Reading a minibinder interface on a DUF2513 protein

The surface this binder covers combines an exposed strand, the loop that follows it, and a neighbouring helix bearing both aromatic and charged side chains. It belongs to a DUF2513 domain-containing protein from Lachnospiraceae. The 77-residue minibinder meets it mainly with its N-terminal loop and second helix.

Target sequence: MKLNPECIRDILFEIESETSFGISFEYEPTRGKVAERLQKYEPEEVFYHIKQCELNGYLYNVSWYMDPSCMVTDLMPKAHSFLSDIREDTNWSKTKEISKKVGSASLNALTEIATGVISSLIQKQLGLQ

Starting binder: QKYKLTRQEIDNDVSSPEVDKVKAEAEKEMDEVDAKVKAAESMSDEDREKVYEAAVDTSIPIYINLWRAKKKAREAQ

Nothing here has been measured: the structures and all effects on binding are a model's predictions. Each trial mutates the binder and is compared with the baseline, the best design up to that point.

What does L5→I do in the binder's N-terminal loop? Prediction: the mutation is beneficial, and it enters the baseline. Leucine and isoleucine both lie against the target's M66, and the binder actually loses contacts elsewhere, from Q1 and M30. The contacts do not explain the gain, though isoleucine, which branches closer to the backbone, may suit this loop better.

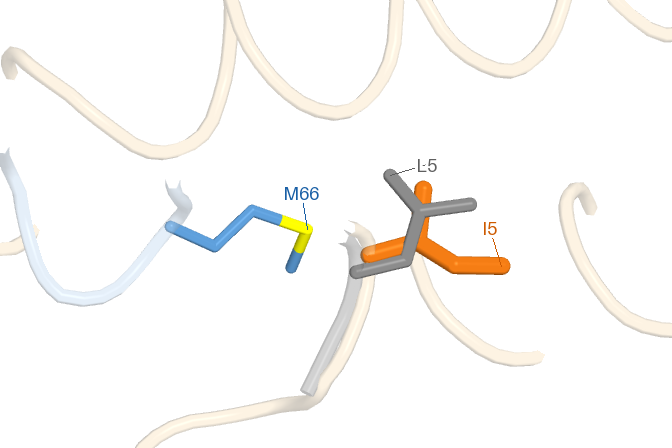
L5→I beside the target's M66, with the old side chain in gray, the new one in orange and the target in blue. Each close-up shows one of several predicted models, with close polar atoms joined by dashes; only those that persist from model to model count as bonds in the text.

Next door, what about K4→H? Prediction: the effect is positive, and histidine stays. Like lysine, it rests on the target's Y65 and makes a backbone hydrogen bond with W64, although the bond to M66 drops out. The binder's D57 gains a salt bridge to the target's K51. A flat ring may be a better partner for tyrosine than a flexible chain.

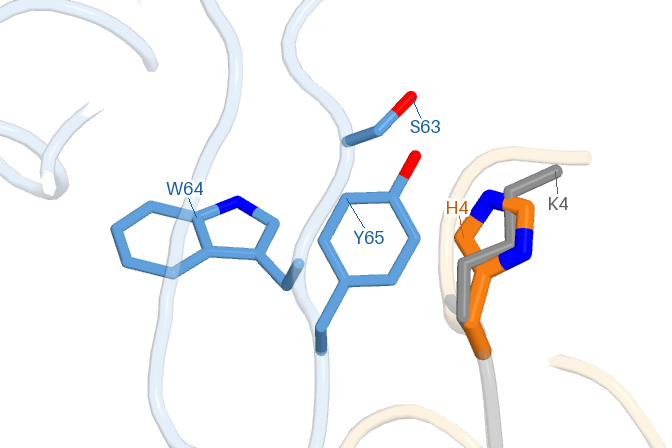
K4→H with the target's S63, W64 and Y65.

How does I5→V + S59→I + I60→W fare? Prediction: the set is deleterious. Positions 5 and 59 still touch the target's M66. On the second helix, tryptophan keeps isoleucine's contacts with the target's F47, W64 and P68, and also reaches M66 and the Y65 backbone. But the binder's E53 and D57 lose their salt bridges to the target's K51. The added bulk may displace the helix, though no mutation can be singled out.

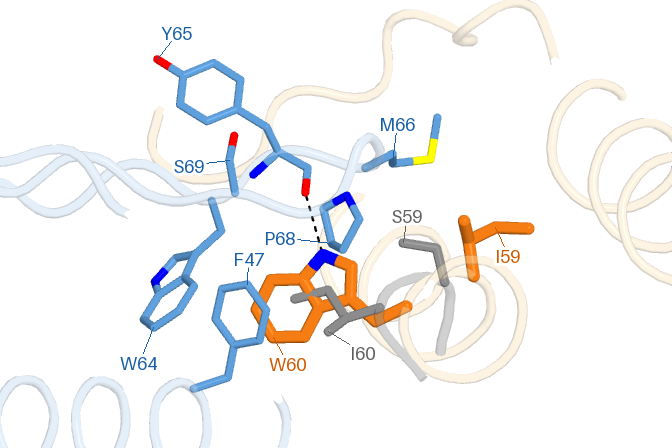
I60→W + S59→I with the target's F47, W64, Y65, M66 and P68.

What happens with I5→M? Prediction: the effect is negative. Methionine still meets the target's M66, but the binder's V56 loses that residue and its I60 loses the target's P68. A longer, more flexible side chain may hold the surrounding packing less well.

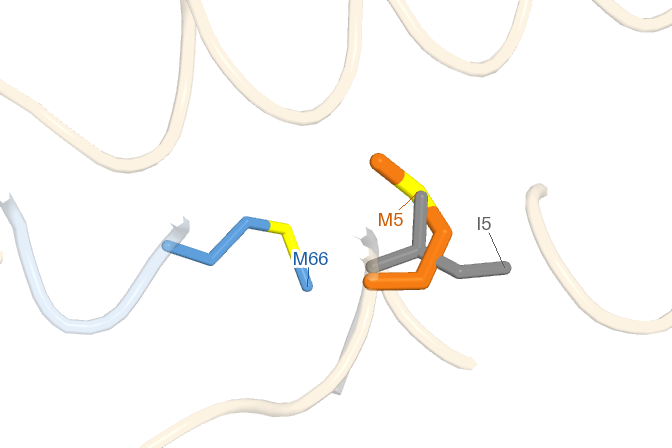
I5→M beside the target's M66.

And K2→A + Y63→K + R68→K? Prediction: together they are strongly deleterious. Alanine keeps backbone bonding to the target's strand but cannot form lysine's salt bridge with E54. On the second helix, K63 gives up tyrosine's contact with the target's P68 while bonding to the M66 backbone, and K68 preserves the salt bridges to E42 and E44. Losses at positions 2 and 63 are both plausible causes.

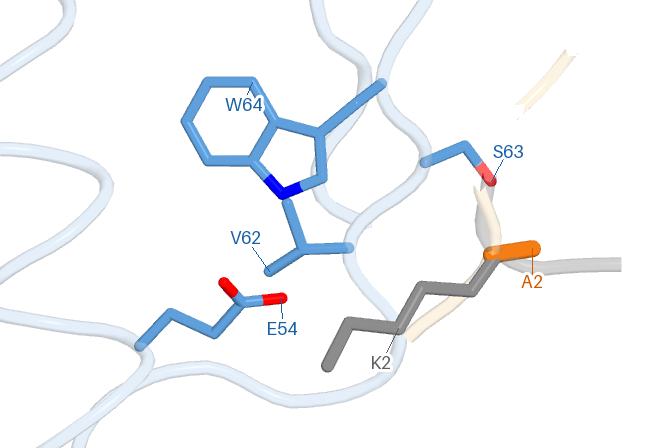
K2→A with the target's E54, V62, S63 and W64.

What comes of Q8→Y + E9→K + I64→N? Prediction: the combination is beneficial, and all three join the baseline. In the loop, tyrosine takes over glutamine's contact with the target's D67, while position 9 has no lasting contact either way. On the second helix, isoleucine lay against the target's P43, E44 and F47; asparagine instead hydrogen-bonds to E42 and the E44 backbone. An amide seems well matched to this acidic patch, but the credit belongs to the set.

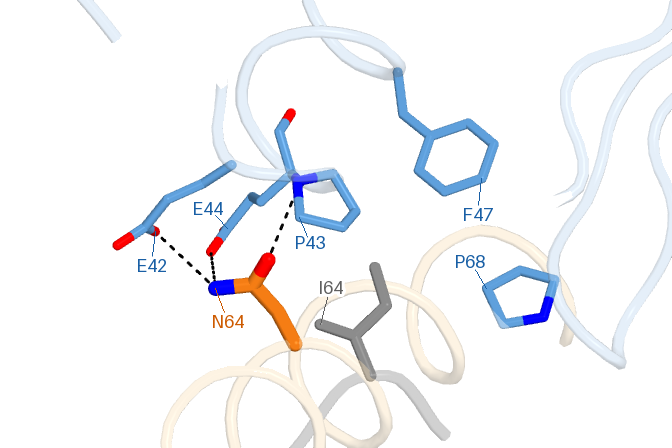
I64→N with the target's E42, P43, E44 and F47.

How does the second helix take V56→W? Prediction: the effect is large and negative. Valine sits against the target's W64, Y65 and M66. Tryptophan extends to F47 and bonds to the Y65 backbone, but the binder's R7 and M30 lose touch with the target's M66. The big ring probably disturbs a site that valine already fills.

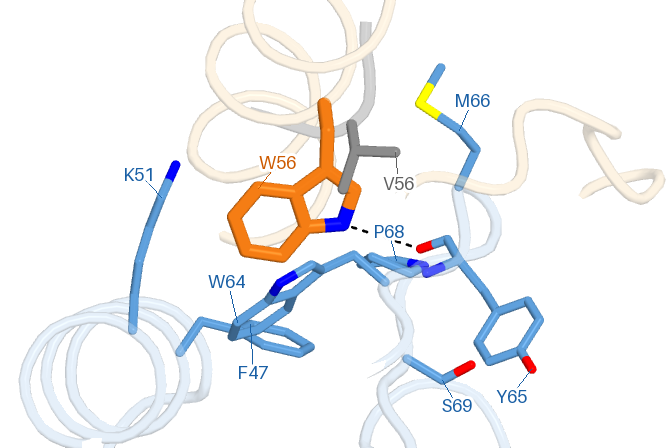
V56→W with the target's F47, W64, Y65 and M66.

Does T6→D matter in the loop? Prediction: it is neutral, so threonine remains. Both residues only graze the target's M66, which may be why the new charge makes little difference.

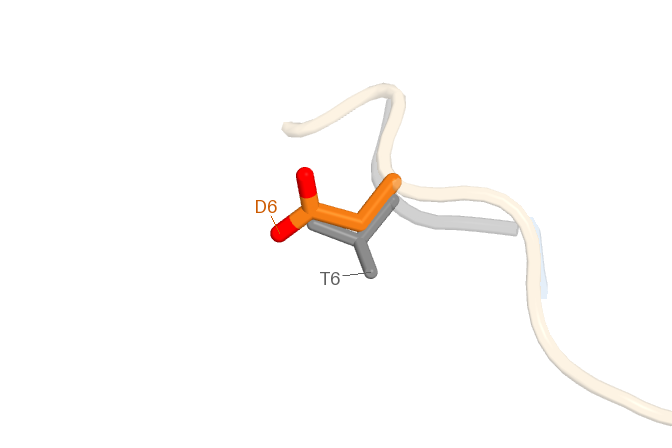
T6→D, with no target residue close enough to be drawn.

What about N64→Y? Prediction: this is strongly deleterious. Tyrosine still hydrogen-bonds to the target's E42 and adds contact with P43, but the bond to the E44 backbone disappears. The binder's R68 also loses its salt bridge to E42. With this mutation isolated, the likely lesson is that a short amide reaches the backbone in a way a long ring cannot.

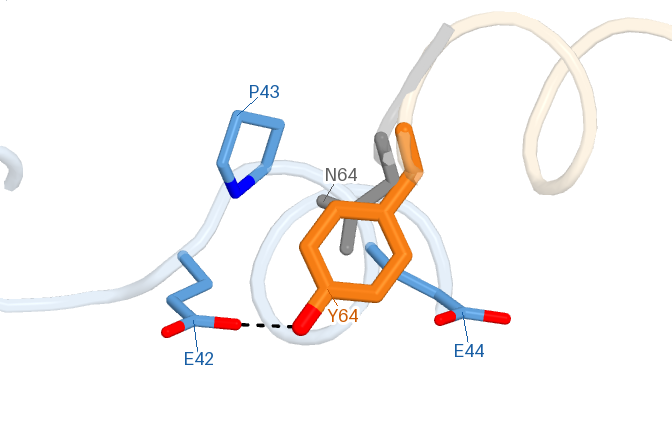
N64→Y with the target's E42, P43 and E44.

What does Y3→W change? Prediction: the swap is neutral and is not kept. Either ring lies against the target's W64. The binder's D57 gains a salt bridge to the target's K51, while its K2 stops touching W64. This loop position seems to accept either aromatic.

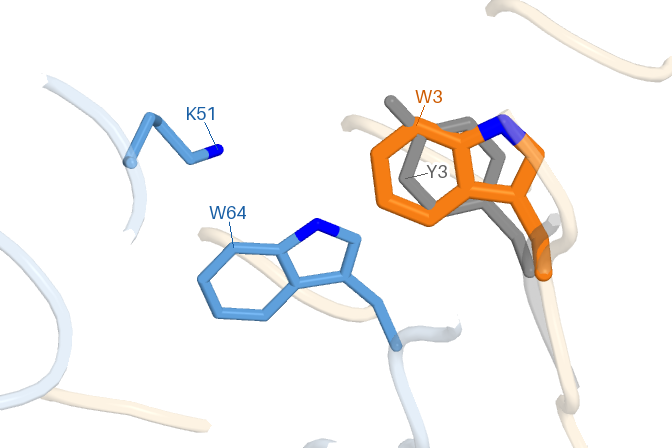
Y3→W with the target's K51 and W64.

How does A55→I + V56→T + N64→M turn out? Prediction: the effect is strongly negative. Isoleucine makes fuller contact with the target's M66 than alanine did, but threonine only brushes W64 and M66, where valine sat snugly. Methionine spreads over the target's T30, P43, E44 and P68 without asparagine's hydrogen bonds. The set puts a polar group at a greasy site and a greasy group at a polar one, and either could be costly.

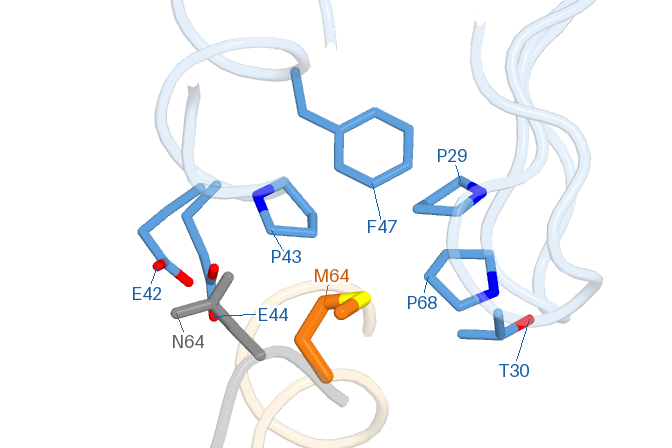
N64→M with the target's T30, P43, E44 and P68.

What follows from K2→S + I5→L + N64→V? Prediction: the trio is strongly deleterious. Serine hydrogen-bonds to the target's S63 but loses the E54 salt bridge. Leucine still touches the target's M66, and valine touches P43 and E44 without hydrogen bonding. Leucine already ranked below isoleucine in the first trial, so it may share the blame with the lost polar contacts.

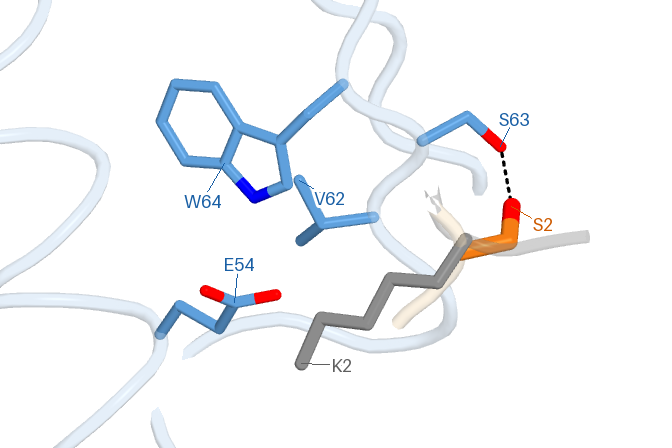
K2→S with the target's E54, V62, S63 and W64.

How does the loop respond to I5→F? Prediction: the effect is negative. Phenylalanine keeps the contact with the target's M66, and the binder's S59 even gains a hydrogen bond to that residue's backbone. The contacts offer no explanation, but the leucine and methionine results also suggest that shape matters here beyond hydrophobicity.

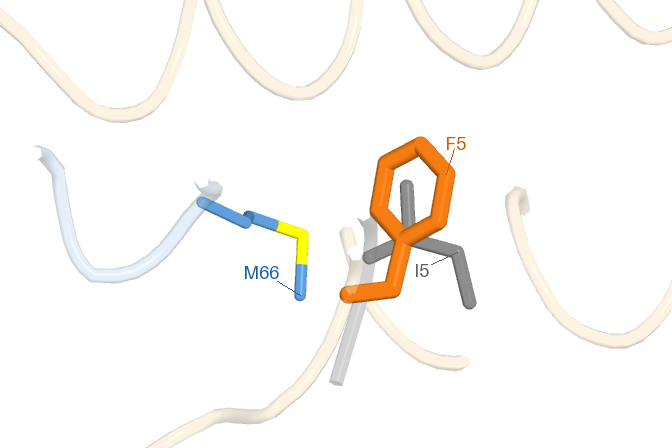
I5→F beside the target's M66.

What about Y3→L + A55→G + N64→K? Prediction: the set is strongly deleterious. Leucine still meets the target's W64, and glycine, like alanine, only skims M66. Lysine trades asparagine's hydrogen bonds for a salt bridge with the target's E44, while the binder's K2 loses its bridge to E54. Glycine may also loosen the helix. Whatever the cause, matching the acidic patch's charge does not rescue this combination.

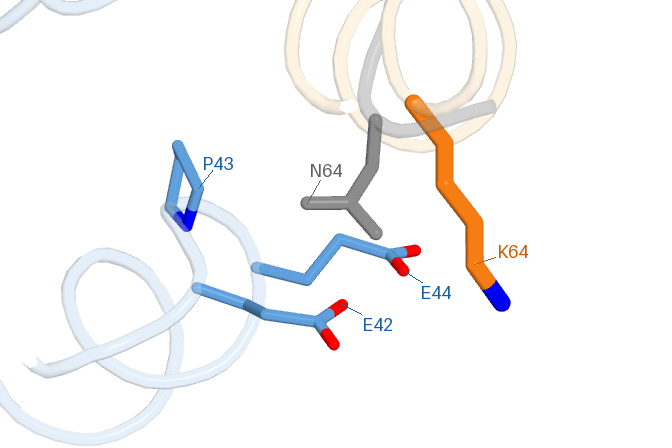
N64→K with the target's E42, P43 and E44.

Does V37→T, on the first helix, make a difference? Prediction: the effect is neutral, and valine stays. Valine has only a glancing contact with the target's M66 and threonine has no persistent one, so little seems to be at stake.

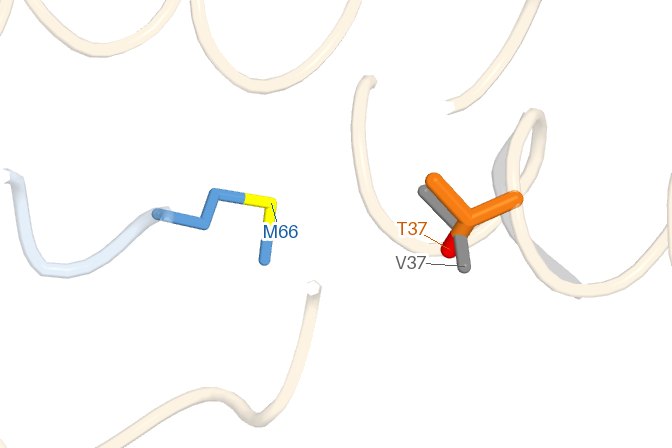
V37→T near the target's M66.

How does V37→M + E53→D + N64→D compare? Prediction: it is deleterious. Methionine reaches the target's M66, and D53 forms a salt bridge with K51, which glutamate hardly touched. However, D64 loses asparagine's hydrogen bonds and puts a negative charge beside the target's E44. Repulsion is a reasonable suspect, although the binder's H4, I5 and M30 also lose contacts with the target's M66.

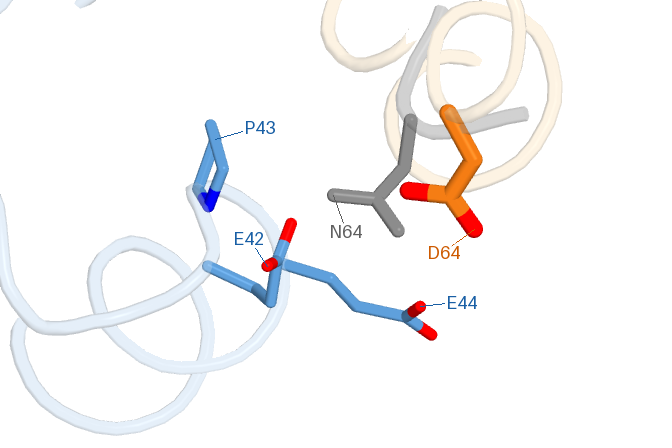
N64→D with the target's E42, P43 and E44.

What does K2→W do? Prediction: the effect is negative. Tryptophan keeps the backbone bond to the target's W64 and adds bonding to V62, but loses both the E54 salt bridge and lysine's packing against W64. Alanine and serine lost the same bridge, and this single mutation strengthens the inference that it matters.

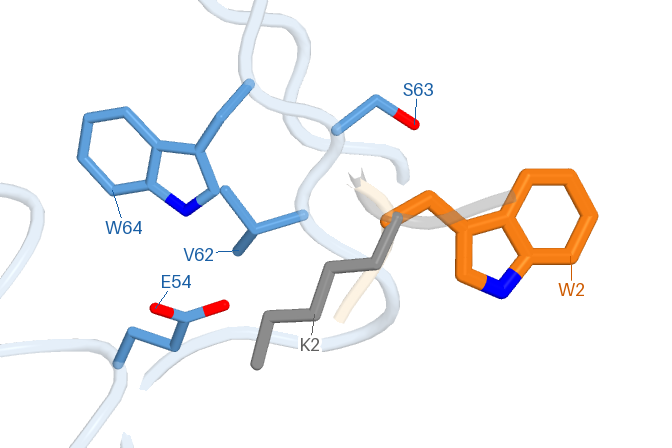
K2→W with the target's E54, V62, S63 and W64.

And H4→R + Y8→R + I60→F? Prediction: together they have a large negative effect. R4 keeps histidine's contacts and adds a hydrogen bond to the target's Y65. R8 forms salt bridges with the target's E28 and D67 but sits near the like charge of R31. Phenylalanine retains the target's F47 and P68 and exchanges E44 for W64, while the binder's I5 loses M66. Repulsion or crowding could outweigh the new bonds; this trial cannot separate them.

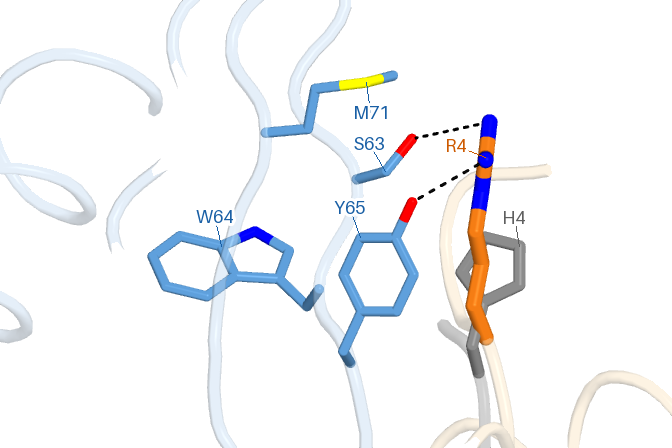
H4→R with the target's S63, W64, Y65 and M71.

What comes of D57→E on the second helix? Prediction: it is neutral, leaving the baseline unchanged. Aspartate is only loosely in touch with the target's K51, and glutamate holds no stable contact. The binder's Y3 gains a hydrogen bond to K51, with no evident benefit.

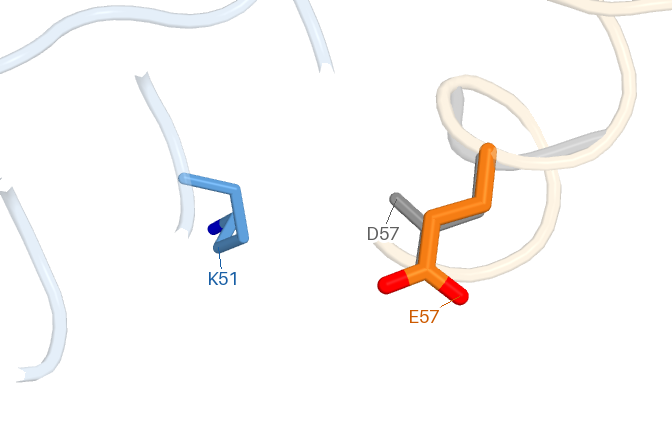
D57→E near the target's K51.

The best design overall is the one from the sixth trial, carrying K4→H + L5→I + Q8→Y + E9→K + I64→N. It is predicted to be a large improvement on the start, and its interface is modelled with confidence.

Final binder: QKYHITRYKIDNDVSSPEVDKVKAEAEKEMDEVDAKVKAAESMSDEDREKVYEAAVDTSIPIYNNLWRAKKKAREAQ

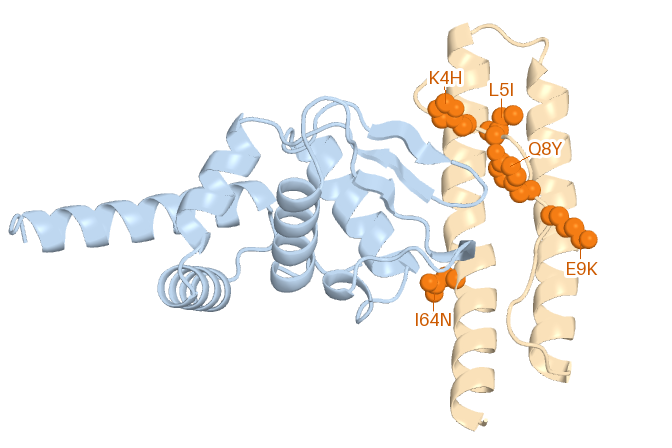
The final complex, with the target in pale blue, the binder in pale orange and side chains that differ from the start as orange spheres.

So what does this target want? The predictions favor a binder loop that pairs its backbone with the target's W64 and M66. Along that loop they favor lysine at position 2 for the target's E54, histidine at 4 against Y65, and isoleucine at 5 against M66. Tyrosine or tryptophan serves at position 3, beside the target's W64. Tyrosine at 8, against the target's D67, is supported only as part of a set.

On the second helix, the predictions favor compact hydrophobic residues: valine at 56 against the target's W64, Y65 and M66, and, on evidence from combinations only, isoleucine at 60 against F47 and P68. At position 64 they favor asparagine, small and uncharged, bonding to the target's E42 and the E44 backbone. The binder's Y63, W67 and R68 complete this face, though none is tested alone. The conservative or peripheral swaps T6→D, V37→T and D57→E are tolerated.

The predictions argue against large rings at binder positions 5, 56 and 64, against giving up lysine at 2, and, more tentatively, against placing like charges beside the target's E44 or R31. They also give little reason to chase extra contacts for their own sake, since several designs gain them and still rank lower.